Client: The target is a bacterial polymerase nucleotidyl transferase domain-containing protein: MSELRARTEAELKTILDELVNNVQPIFGESLKKVILFGSYARGDFDAESDIDVMLLVNEDEAELNKYSDTLSDLLVLIDLKYDVLIADIVQDYSKFNKFINVLPFYQHVQNEGVVIYEQ

The starting nanobody is: QVQLQESGGGLVQAGGSLRLSCAASGNIDNLRAMGWYRQAPGKEREFVAGILKSGIALYADSVKGRFTISRDNAKNTVYLQMNSLKPEDTAVYYCAVFLNRRNIGLGRHLYWGQGTQVTVSS

Computed backbone of the complex, before any changes:
């Protein structure tokens, strides 16, 4: 079929809107924020770049693991539909906020990230 | 290597119906999703529909309500029921399969076949 290619800002918005719309029913009120990070957030992406997203969910880590298969399957469908690779990270919202000034990865996501959904 | 065999294309009048099928074989142990793309003359190839093992499906906006995707997991076969066909549905339809995302390092996890022509006359 097609090779992976870099996405325009308009295409990216369409993909991310569909992602948000489909993950909301999975997590319900617990979905607090979705952050685009990585090369697409920085603007230095290329044709091989993943779309990196963090989903901040207000539930205990054990509760998040039960959604892993459902989320993975949804992402495969979106990947298929748009011919992209979405690399997701699901994180406890309280933990993210508590450790934002301590963990370098969280600082990275906060500093370069683009909030695409927030309750 | 993955082999895909499409069938069911043909010529049909506007408003008519066709059913496409595609069987997947070969190295398909981690088959996650199956689906269809199409390419009309002079246009980019576009997604039509996709379906998971679970039966959860996703459609392009242009075909929602008219097309229905289904699969037979035992046969690794995907079907596309196309109703209320329009001339703008005229295209080569490609079966597509998506293998396990977690096998990253091979670079490409989306495979498709040779295609089958669908022509919708007015």
């Amino acid at each position: 079929m097609s090779e992976l290619r870099a996405r325009t800002e308009a295409e990216l918005k369409t993909i991310l809107d569909e992602l948000v719309n489909n993950v909301q029913p999975i997590f319900g009120e617990s979905l607090k924020k979705v952050i685009l990070f990585g090369s697409y957030a920085r603007g230095d992406f290329d044709a091989e770049s993943d779309i990196d997203v963090m989903l901040l969910v207000n539930e205990d880590e054990a509760e998040l693991n039960k959604y892993s298969d459902t989320l993975s399957d949804l992402l495969v469908l979106i990947d298929l539909k748009y011919d992209v690779l979405i690399a997701d990270i699901v994180q406890d919202y309280s933990k993210f906020n508590k450790f934002i000034n301590v963990l370098p990865f969280y600082q990275h996501v906060q500093n370069e990230g683009v909030v695409i959904y927030e309750q | 290597q993955v082999q895909l065999q499409e069938s069911g294309g043909g010529l049909v009048q506007a408003g008519g119906s066709l059913r496409l099928s595609c069987a997947a074989s070969g190295n398909i142990d981690n088959l996650r999703a199956m689906g269809w793309y199409r390419q009309a003359p002079g246009k980019e190839r576009e997604f039509v529909a996709g379906i998971l093992k679970s039966g959860i499906a996703l459609y392009a906006d242009s075909v929602k309500g008219r097309f229905t995707i289904s699969r037979d997991n035992a046969k690794n076969t995907v079907y596309l029921q196309m109703n209320s066909l329009k001339p703008e549905d005229t295209a080569v339809y490609y079966c597509a399969v998506f293998l396990n995302r977690r096998n990253i390092g091979l670079g490409r996890h989306l495979y498709w076949g040779q295609g089958t022509q669908v022509t919708v006359s007015s």

Where do they meet?

Consultant: Mainly along the target's helix from T70 to K81, where V76, L77 and L80 lie among charged residues. Numbering is sequential along each chain. The binder's R32 in CDR1 hydrogen-bonds to target S72, while its L52 and L58 in CDR2, F98 in CDR3 and framework residues Y37 and F47 rest against the helix. Binder R108 and W112 reach the target's N-terminus. All structures and outcomes here are computed rather than measured.

Client: Would you label I51M, in CDR2, beneficial, detrimental or neutral?

Consultant: Detrimental, by prediction. I51 has no consistent contact with the target, yet with methionine the complex cannot be modelled reliably. The contacts don't explain this; perhaps the residue supports its own loop.

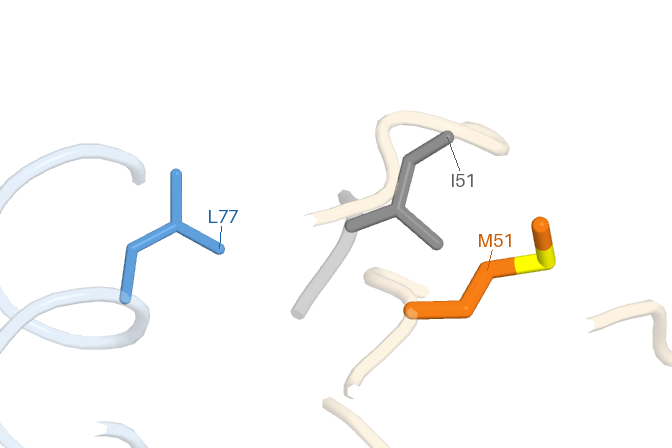
I51M near target L77, with the old side chain gray, the new one orange and target residues blue. Throughout, dashed lines are the polar contacts of just the one model drawn; only those that persist from model to model count as bonds in the text.

Client: Is L52P/L58F likely to strengthen binding?

Consultant: No, it is predicted to weaken it. L52 lies against target D73, V76 and L77, and L58 against L77 and K81. Afterwards no dependable pose emerges. Proline may distort CDR2, or phenylalanine may crowd the helix.

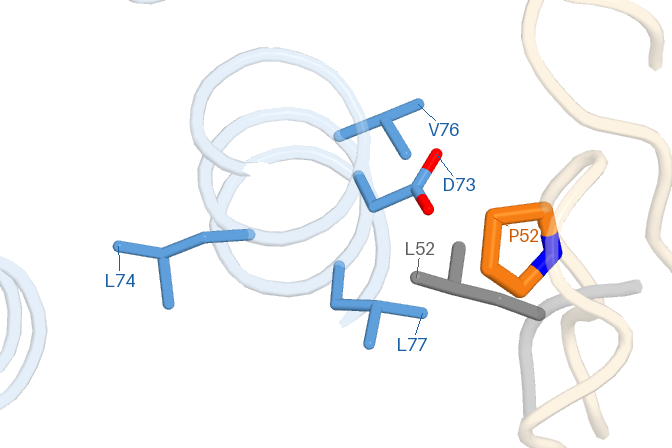
L52P with target D73, L74, V76 and L77.

Client: What is the impact of L52V/R108K?

Consultant: Predicted binding strength increases greatly, making this the incumbent. V52 keeps target D73 and L77 but leaves V76, and K108 in CDR3 loses arginine's hydrogen bond to the target's S2 backbone. Binder Y37 stops packing against L80. However, binder S54 now hydrogen-bonds to D73, L58 reaches I78, and the Y59 backbone bonds to K81. A shorter side chain may let CDR2 settle closer, though neither replacement is isolated.

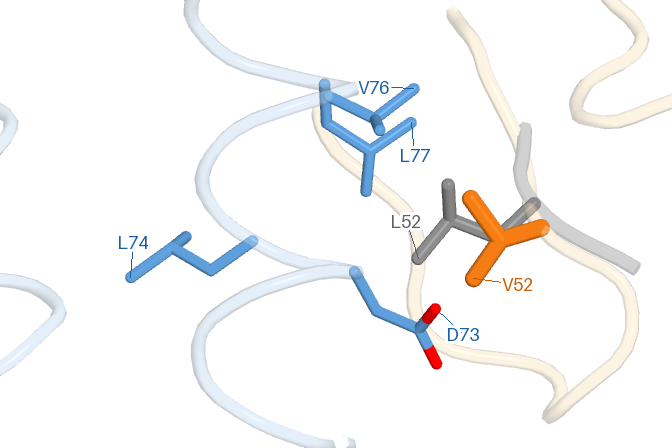
L52V with target D73, L74, V76 and L77.

Client: What is the effect of I56M/F98L?

Consultant: Positive, in the model, and both carry forward. I56 in CDR2 touches target T70 and L77, whereas flexible methionine spreads over D73, L74 and L77. L98 keeps V76 but gives up L80. The binder shifts, adding CDR3 contacts with target L4 and D83 and a hydrogen bond from its Y37 to the K81 backbone. It loses the previous design's new L58 and Y59 contacts, plus a salt bridge from its R32 to D73. Either replacement could drive the gain.

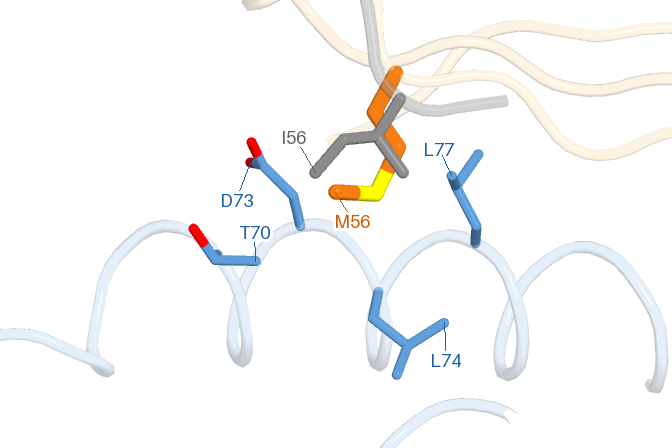
I56M with target T70, D73, L74 and L77.

Client: Does G35R/S54L bind more strongly than the incumbent?

Consultant: No, predicted binding weakens sharply. G35 in CDR1 only grazes target L80, and S54 in CDR2 hydrogen-bonds to D73. No credible pose remains. Arginine may not fit the glycine's space, and leucine cannot make serine's bond.

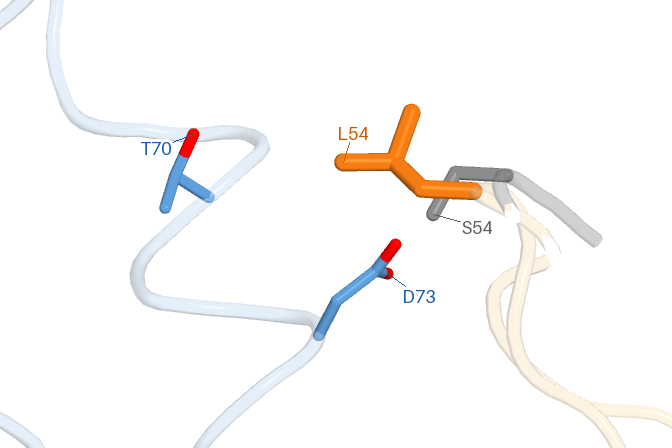
S54L with target T70 and D73.

Client: Which label fits R32W/Y111V?

Consultant: Detrimental, as computed. Tryptophan still covers target V76 but lacks arginine's hydrogen bond to S72. In CDR3, V111 loses tyrosine's contact with target M1. Binder L58 regains I78, but K108 and H109 leave the target's N-terminal end, so the cost could arise in either region.

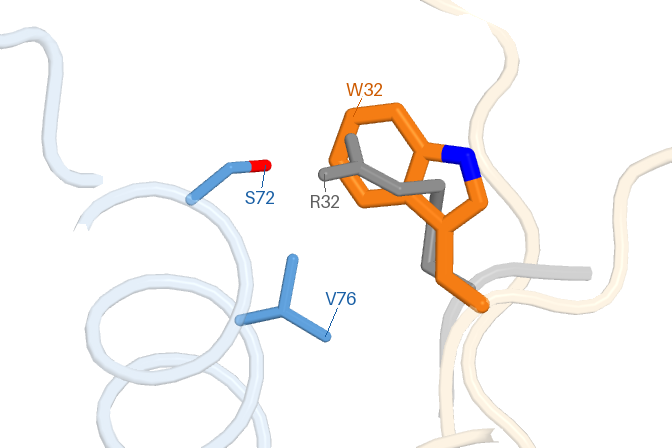
R32W with target S72 and V76.

Client: Is V52H likely to strengthen binding?

Consultant: No, the prediction is much weaker binding. Like valine in this incumbent, histidine touches target D73, V76 and L77, and it even adds a hydrogen bond to D73. CDR3 trades target M1 and L4 for V84 and L85. The contacts hardly explain so large a drop; a bulky polar ring may be costly to bury here.

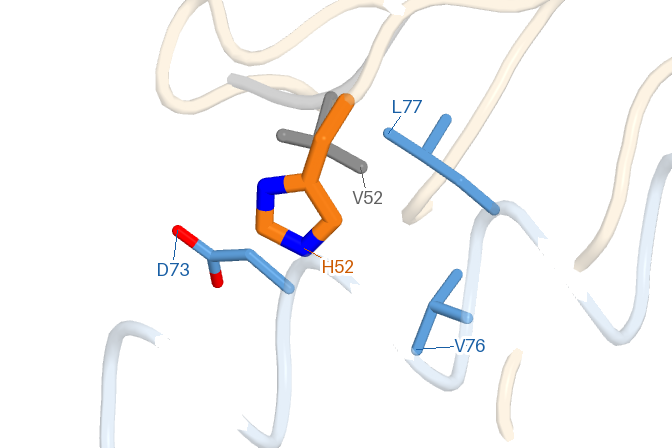
V52H with target D73, V76 and L77.

Client: How does L106P, in CDR3, affect binding strength?

Consultant: It is predicted to be essentially unaffected, so the incumbent stays. Both side chains merely brush target E48, and losing binder H109's contact with target L4 seems to cost little.

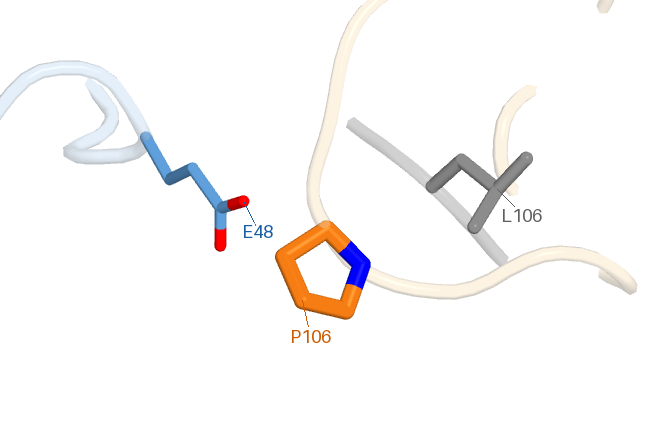
L106P near target E48, with the old binder overlaid on the new pose.

Client: And I51V/L106E?

Consultant: Neutral, by prediction, so neither is kept. V51 skims target L77 as isoleucine does here, and E106 has no lasting contact with E48 or anything else on the target. Valine shares isoleucine's branching near the backbone, which may be why it is tolerated where methionine is not.

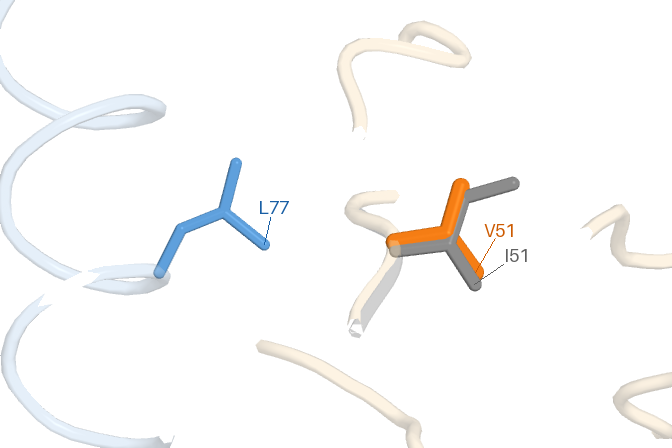
I51V near target L77.

Client: Does L98R/H109R, both in CDR3, bind more strongly than the incumbent?

Consultant: No, modelled binding about matches it, and the incumbent stays. L98 touches only target V76. R98 adds packing against D79 and L80, salt bridges with D79 and D83, and a hydrogen bond to the V84 backbone. But H109's own bond to that backbone goes, and R109 only skirts L4, D83 and V84, where histidine packs. Gains and losses may cancel.

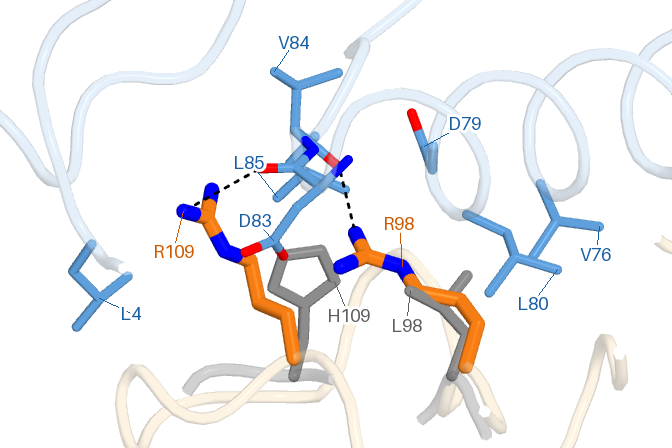
L98R/H109R with target L4, V76, D79, L80, D83, V84 and L85.

Client: What label does G107V get?

Consultant: Beneficial, by prediction, and it becomes the incumbent. This CDR3 glycine scarcely reaches target L4 and E48, while valine packs against D83. The pose shifts: binder R32 gains a salt bridge with D73 and a hydrogen bond to the S72 backbone, and L58 reaches target E18. Contacts with target M1 and L4 go, as does binder Y37's bond to K81. Valine may restrain the loop in a way that seats the binder better on the helix.

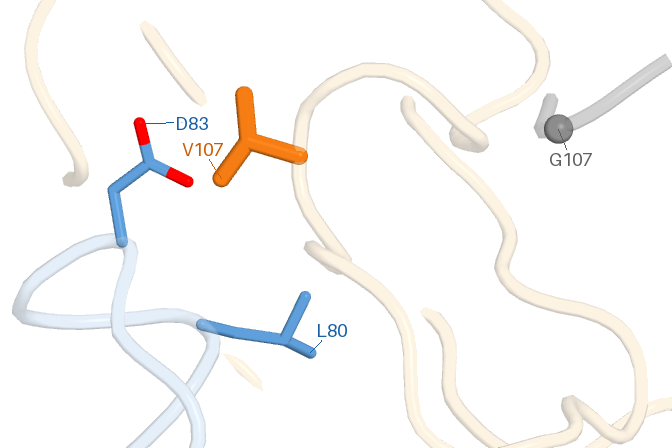
G107V with target L80 and D83, the old binder overlaid on the new pose.

Client: Is S54V/L110T likely to strengthen binding?

Consultant: No, weaker binding is expected. V54 cannot keep serine's hydrogen bond to target D73, and T110 in CDR3 hardly reaches target L80, which leucine covers. The binder shifts, and its L98 picks up D79 and L80, but hydrogen bonds from its R32 to the S72 backbone and its Y59 to K81 disappear. Each replacement removes a well-matched contact, so both may contribute.

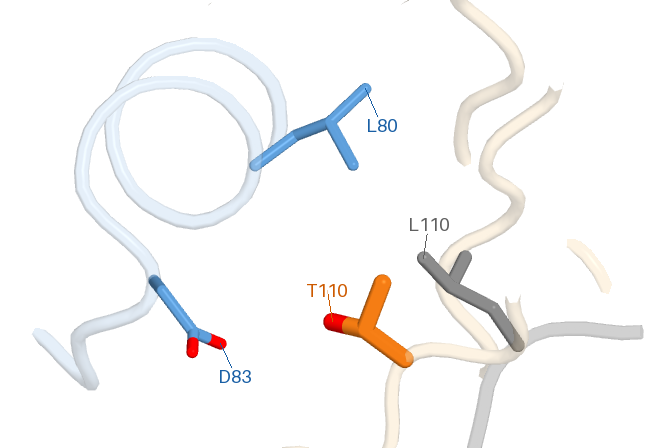
L110T with target L80 and D83.

Client: What is the impact of G50R/V52S, both in CDR2?

Consultant: Predicted binding strength falls steeply. G50 is only just in reach of target L77, whereas R50 lies against V76. S52 swaps valine's packing on D73 and L77 for a hydrogen bond to D73. The binder adopts a different pose, perhaps because arginine needs room or because serine leaves L77 uncovered.

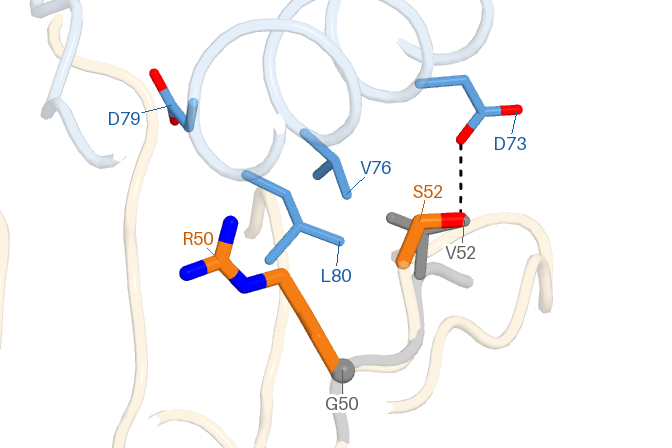
G50R/V52S with target D73, V76, D79 and L80, the old binder overlaid on the new pose.

Client: A verdict on M56V?

Consultant: Negative, and strongly so in the prediction. Methionine spans target D73, L74 and L77; valine reaches only L77. The pose shifts, and binder R32 loses its D73 salt bridge and its bond to the S72 backbone. This lone replacement suggests that methionine's reach helps hold the arrangement together.

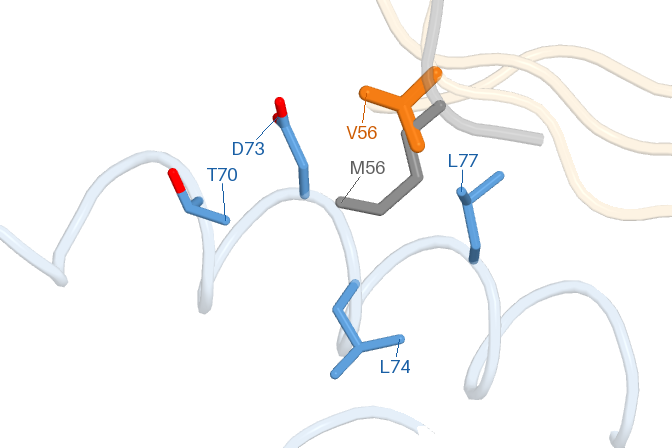
M56V with target T70, D73, L74 and L77.

Client: Does R32Y/I104V bind more strongly than the incumbent?

Consultant: No, computed binding is about level, so neither is kept. Tyrosine loses arginine's bonds to target S72 and the salt bridge, but hydrogen-bonds to D73 and still covers V76. Either residue at CDR3 position 104 just grazes target L85. Binder L106 gains V76 and V107 gains L80, though binder D61 nears the like-charged target E18. A positive charge at 32 seems dispensable.

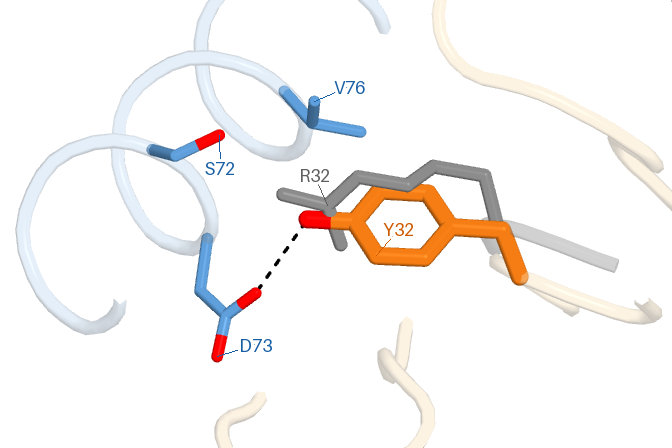
R32Y with target S72, D73 and V76.

Client: How would you label Y59L/N103R?

Consultant: Detrimental, in the model. In CDR2, L59 lacks the backbone hydrogen bond Y59 makes to target K81. In CDR3, N103 is on the fringe of target L85, while R103 forms a salt bridge with target D50. The binder shifts and its K108 pairs with D83, but its L58 leaves E18 and I78, and its R32 leaves the S72 backbone. Peripheral salt bridges apparently fail to repay a poorer fit on the helix.

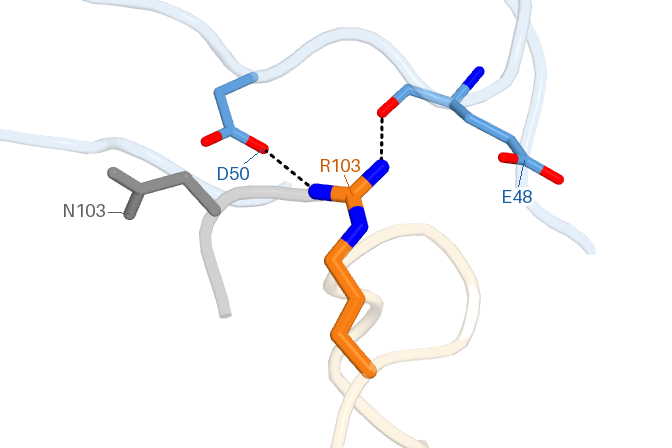
N103R with target E48 and D50, the old binder overlaid on the new pose.

Client: Which design is best overall?

Consultant: The one carrying L52V/I56M/F98L/G107V/R108K, with a confidently modelled interface and far stronger predicted binding than the start: QVQLQESGGGLVQAGGSLRLSCAASGNIDNLRAMGWYRQAPGKEREFVAGIVKSGMALYADSVKGRFTISRDNAKNTVYLQMNSLKPEDTAVYYCAVLLNRRNIGLVKHLYWGQGTQVTVSS

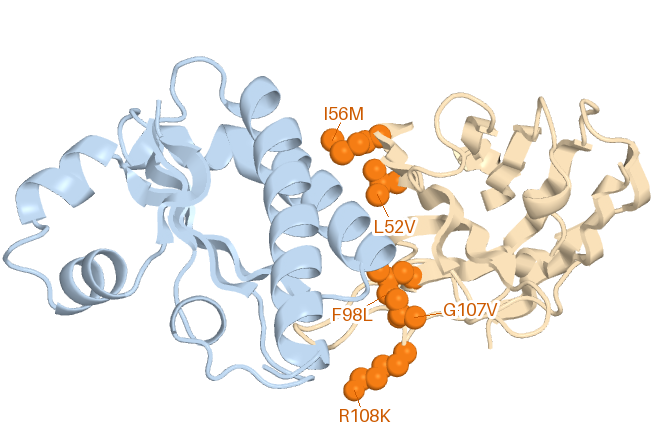
The final complex, target pale blue and binder pale orange, with side chains that differ from the start as orange spheres.

Client: So what does this target want from a binder?

Consultant: The predictions favor nonpolar cover along its helix, with polar partners at the edges. Binder V52, M56 and L58 surround target L77, with a compact hydrophobic side chain preferred at 52 and a long, flexible one at 56. Binder F47, L106 and L110 cover target L80, and valine beats glycine at 107, beside D83.

Target D73 suits a small hydrogen-bond donor at binder 54, and arginine or possibly tyrosine at 32, which also covers V76. Target K81 pairs with binder D61 and the Y59 backbone.

The predictions argue against methionine at 51, histidine at 52 and valine at 56. Arginine in place of G35 or G50 and nonpolar residues at 54 also look unfavorable, though they appear only alongside other replacements. Extra hydrogen bonds or salt bridges do not by themselves raise predicted affinity; the fit along the helix seems to matter more.